Biochemist: The target is the putative pterin-4-alpha-carbinolamine dehydratase from Halorhodospira halophila.

Target sequence: MSLTDKTCVPCQGGVAPMDRQQAEQMLVQVPEWSLDTDARMIYRRFKFRNFIDALSFVNRVTEVAEAEDHHPDILLGYGYAEVRIQTHKIEGLHENDFILAAKVDALGA

Starting minibinder: QSHEYRFDFEYLLSRMREADEAGEPEVSIEYFTYRGHKYRIEIIAYPRDKKTGKYDVEAWIRRIDQ

Computed backbone of the complex, before any changes:
Amino acid sequence: MSLTDKTCVPCQGGVAPMDRQQAEQMLVQVPEWSLDTDARMIYRRFKFRNFIDALSFVNRVTEVAEAEDHHPDILLGYGYAEVRIQTHKIEGLHENDFILAAKVDALGA
Amino acid sequence: QSHEYRFDFEYLLSRMREADEAGEPEVSIEYFTYRGHKYRIEIIAYPRDKKTGKYDVEAWIRRIDQ
């Protein structure tokens, strides 16, 4: 079952975040994404020919986040958008973060 | 509902034009509602690069009521 076939679920408090090994295994399914230094967040920068395309992408990412009820932090600049995903409630990574990353990737395909 | 989110091209372009006219970076913080959720956008707009003629902007978008 691919990540895009899954749906984000509410993350209960007290759930332990993924450790680095678990996160690295999940990254195999979203290989364009990077871990931060502490393996608590994943991120990817998307490049576009112009500002309008980057803005359109950001709006589409926001729609996916709303549908999943799981929200990234987004940096929009001229010709790029960087999407940063983590689960704040557990201060780290959860399967939801990778599900969202895969769905964001599908917007660019 | 065009007014549910204010993050659109014309608004961002206006921020870039104001920074260019001022000759210095302009910081704007805006709040908007989308699908019943609150968002914050922090915009840093830069004057046009005199050598390249290119505009630049950095906008941080996040949901704040989760």

All structures and binding outcomes here are computed predictions, not measurements.

With the starting binder as the reference, does M16V, Y55F and W60K together retain, exceed or fall short of its binding?

Structural biologist: It is predicted to fall short. On the binder's third strand, W60 lies against target I74, L75 and R84, while the slimmer lysine keeps only L75. Binder helix residue 16 loses target F51, though loop residue F55 now reaches it. Losing the broad tryptophan ring may matter, but the edits aren't separated.

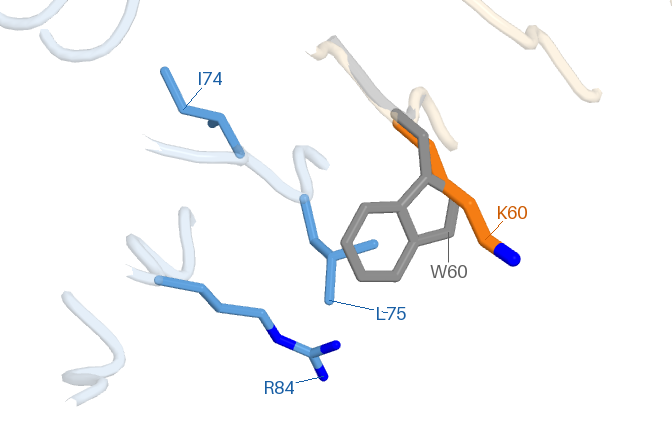
W60K beside target I74, L75 and R84, with the old side chain gray, the new one orange and target residues blue. Only one of the repeated predictions is pictured each time, with dashes for its possible hydrogen bonds; the text goes by what most predictions agree on, which may be fewer bonds.

Biochemist: If E58I and I61R were adopted, would they be worth keeping?

Structural biologist: No, predicted binding declines sharply. Binder strand position 58 touches target L75 either way. R61 keeps the backbone hydrogen bond to target I74 but stops packing against it, bonding to target T62 instead. A charged side chain probably suits this hydrophobic spot poorly.

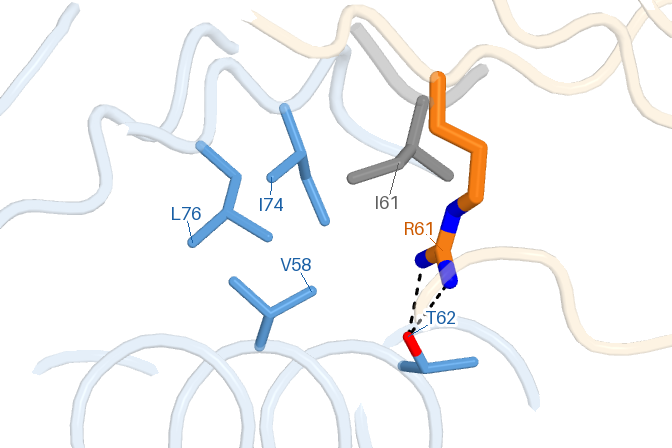
I61R with target V58, T62, I74 and L76.

Biochemist: Quick check on F7T, A59L and Q66T: gain, loss or wash?

Structural biologist: A large predicted loss, and the binder cannot be placed reliably. In the reference, binder loop residue F7 rests on target L55 and V58, A59 pairs backbones with target L76, and terminal Q66 grazes target H71 and H88. Threonine at 7 might remove useful packing, or leucine might crowd the paired strands, but both are guesses.

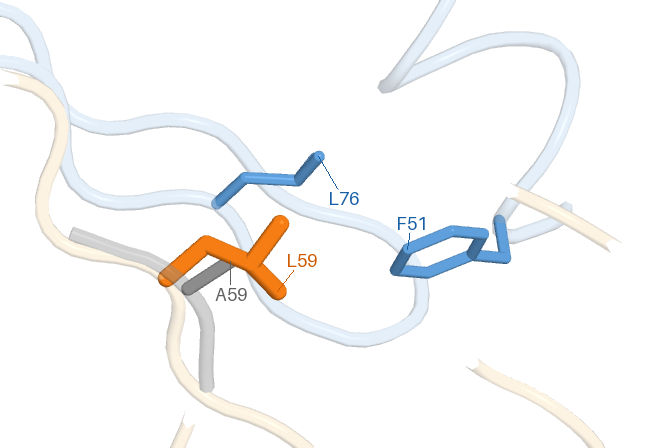
A59L with target F51 and L76.

Biochemist: Should F7L, W60Y and R63Y go into affinity maturation?

Structural biologist: No, they seem to undermine modelled binding. Binder L7 keeps target L55 and gains a backbone hydrogen bond to N59, but loses V58. Binder Y60 holds only target L75. Farther along that strand, Y63 still touches target H71 but cannot replace arginine's salt bridge to D69. Reduced packing and the missing charge pair could both contribute.

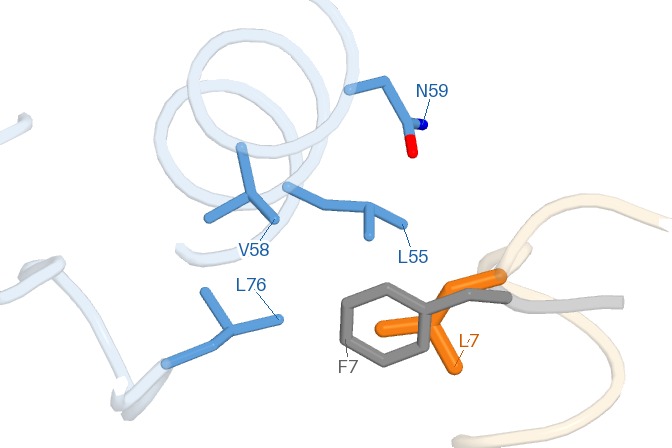
F7L with target L55, V58, N59 and L76.

Biochemist: What's the likely effect of H37Y and E58M?

Structural biologist: A large computed loss, with no trustworthy bound arrangement. H37, on the reference's second strand, hydrogen-bonds to target E66, and binder E58 lies against target L75. Without dependable new contacts, I can't say which replacement does the damage.

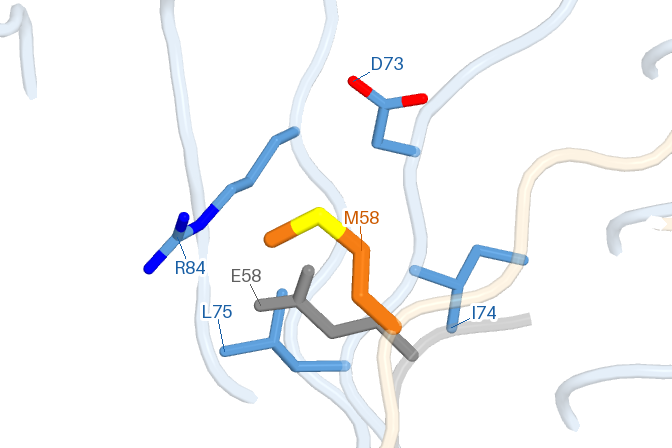
E58M, with the old binder laid onto the new pose, beside target D73, I74, L75 and R84.

Biochemist: Would you label D8S, D56E and W60F a gain, a loss or neutral?

Structural biologist: A heavy loss in predicted binding. Binder position 8 only brushes target L55 before and after, and position 56 gives up a faint contact with target Y78. Binder F60 meets target D73 and I74, leaving L75 and R84. Every replacement of W60 so far covers less of this strand surface, which suggests the larger ring matters, although other edits always accompany it.

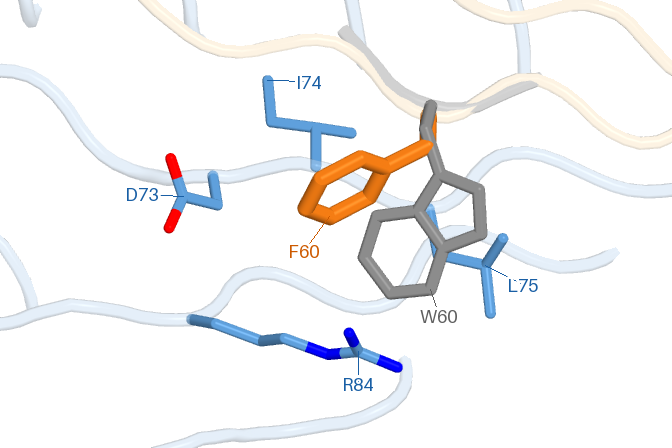
W60F with target D73, I74, L75 and R84.

Biochemist: Does Y55P alone retain, exceed or fall short of the reference's binding?

Structural biologist: It roughly retains it in the prediction, so the reference stays. Proline in this binder loop settles against target Y78, which tyrosine hardly reaches. Elsewhere, binder A59 gains packing on target L76, while some packing on target F51 and I74 disappears. These shifts may cancel.

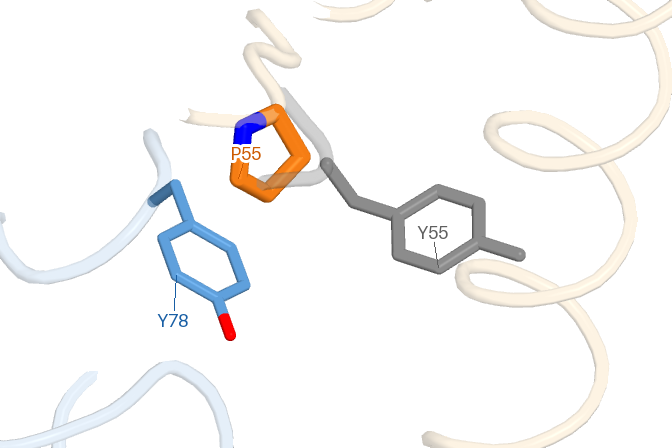
Y55P with target Y78.

Biochemist: Would Q66S be worth keeping?

Structural biologist: No, computed binding drops steeply. The binder's terminal glutamine skims target H71 and H88, whereas serine finds no stable partner. So small a local change doesn't explain the result. Contacts also shift elsewhere: binder Y5 and F9 gain some, but binder M16 and V57 leave target F51, and binder W60 leaves target I74.

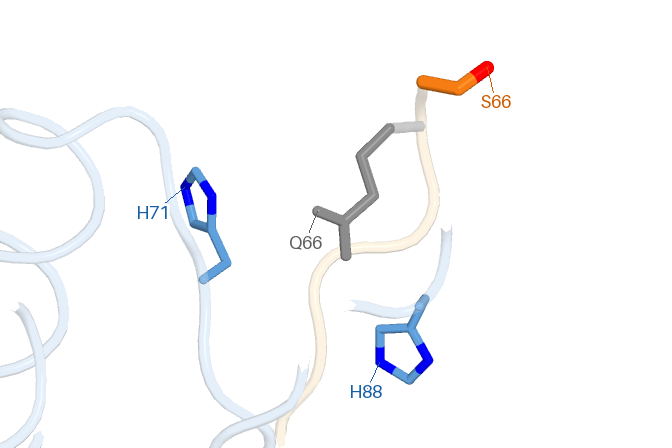
Q66S with target H71 and H88.

Biochemist: Quick check on V57L: gain, loss or wash?

Structural biologist: A predicted gain, and this variant becomes the reference. Both side chains reach from the binder's third strand to target F51. Leucine is one carbon larger and may fit more snugly against the aromatic ring, though the contact partner is unchanged.

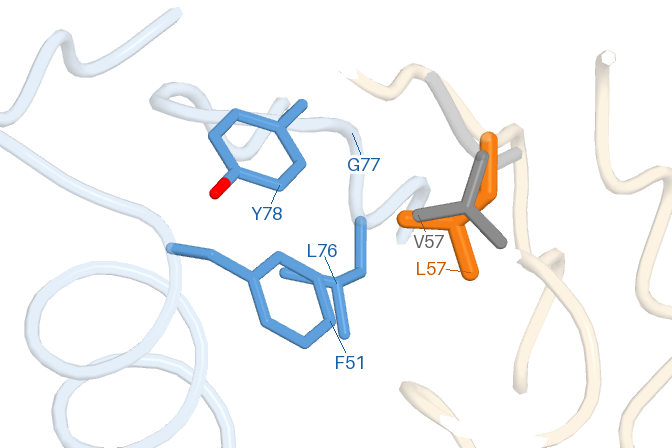
V57L with target F51, L76, G77 and Y78.

Biochemist: Should I61F, R62K and Q66T go into affinity maturation?

Structural biologist: No, they appear to weaken modelled binding severely. Binder F61 keeps its backbone bond to target I74 but shifts its packing to target V58 and L76, while binder F7 loses target L55 and V58. The new ring may be displacing F7. However, binder K62 also gains packing on target D73 and binder T66 has no lasting contact, so the blame is unsettled.

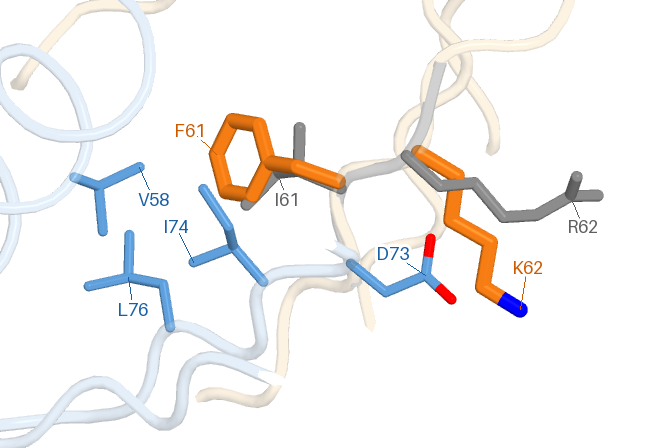
I61F and R62K with target V58, D73, I74 and L76.

Biochemist: What's the likely effect of Y39F?

Structural biologist: A loss in binding is expected. On the binder's second strand, Y39 hydrogen-bonds to target E66 and H71 and packs against T62 and H71. Phenylalanine keeps only the H71 packing. Since the edit removes just a hydroxyl, those hydrogen bonds probably matter, though binder F7 and I61 lose packing too.

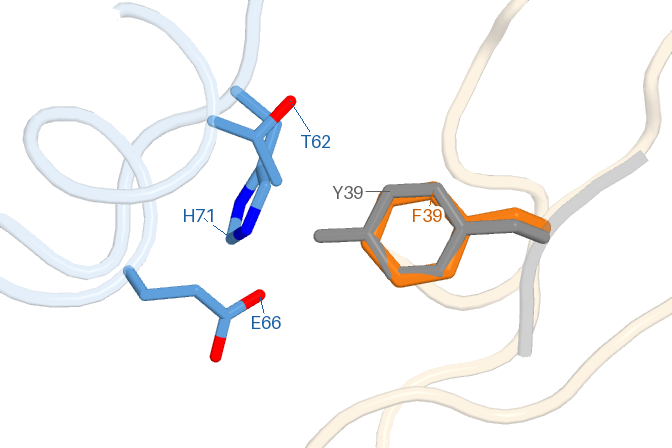
Y39F with target T62, E66 and H71.

Biochemist: How would you label Y55P with I61L: gain, loss or neutral?

Structural biologist: Neutral by prediction, leaving the reference unchanged. Here both tyrosine and proline at binder position 55 rest against target Y78. Binder L61 preserves the backbone bond and packing with target I74. Leucine matches isoleucine in size and hydrophobicity, which may be why it is tolerated.

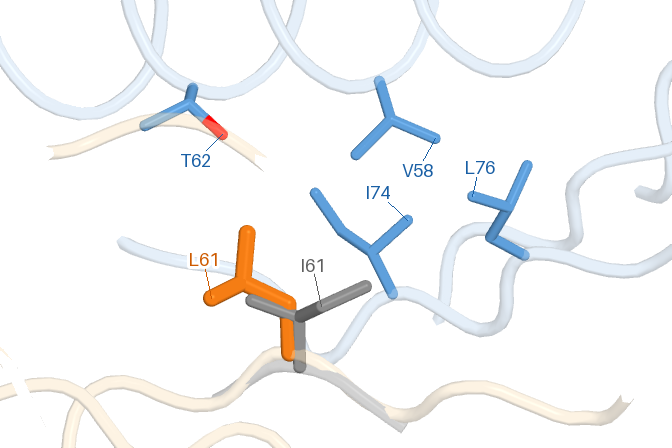
I61L with target V58, T62, I74 and L76.

Biochemist: Does combining F9L, Y55P and I61L retain, exceed or fall short of the reference's binding?

Structural biologist: It is predicted to exceed it, and all three edits join V57L in the reference. Only F9L distinguishes this from the previous round, so it appears to supply the gain in this background. That binder helix position touches target F51, I52 and L55 before and after, so the contacts don't reveal why leucine does better.

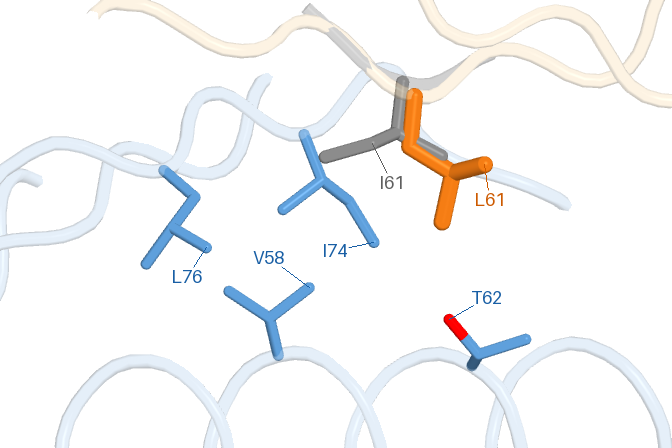
I61L with target V58, T62, I74 and L76.

Biochemist: If L9K and Y34H were adopted, would they be worth keeping?

Structural biologist: Yes, predicted binding improves, and both enter the reference. Binder K9 loses target F51 but keeps I52 and L55, presumably through lysine's hydrocarbon stem. On the binder's first strand, H34 gives up tyrosine's contacts with target T62 and E66, and binder H37 also loses its hydrogen bond to E66. Meanwhile, binder Y5 gains packing on target E66 and H71 and a backbone hydrogen bond to T62. The smaller histidine may make room for Y5, but neither edit is tested alone.

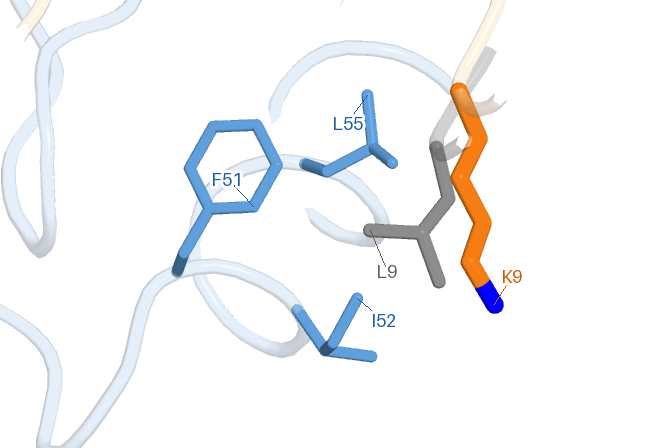
L9K with target F51, I52 and L55.

Biochemist: Which design ranks best overall?

Structural biologist: This latest reference, predicted to bind far better than the start, with a confidently modelled interface. Its net edits are F9K, Y34H, Y55P, V57L and I61L.

Final sequence: QSHEYRFDKEYLLSRMREADEAGEPEVSIEYFTHRGHKYRIEIIAYPRDKKTGKPDLEAWLRRIDQ

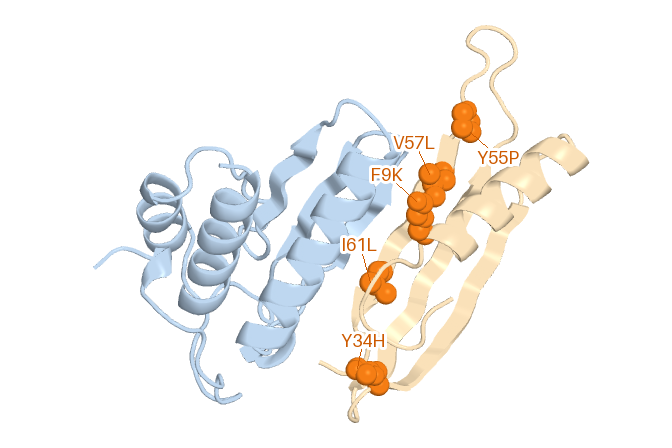
The whole final complex, with the target pale blue, the binder pale orange and side chains that differ from the start as orange spheres.

Biochemist: What does this target want from a binder?

Structural biologist: The predictions favor a strand that pairs with the backbone of target L76 and I74 through binder positions 59 and 61, surrounded by hydrophobic packing. Binder L12, L13, M16 and L57 gather around target F51, with leucine preferred over valine at 57. Binder F7 covers target V58, I74 and L76, and binder W60 spans target D73, I74, L75 and R84. Position 61 accepts isoleucine or leucine, and position 9 needs no aromatic ring.

On the polar side, they favor binder Y39 bonding to target E66, binder Y5 lying against target T62, E66 and H71, and binder Q66 reaching target H71 and H88. Binder R62 adds a salt bridge to target D73.

The clearest edits to avoid are Y39F and Q66S, each of which lowers predicted binding alone. Smaller residues at binder positions 7 or 60, and arginine or phenylalanine at 61, also look unfavorable, though that evidence comes only from combined edits.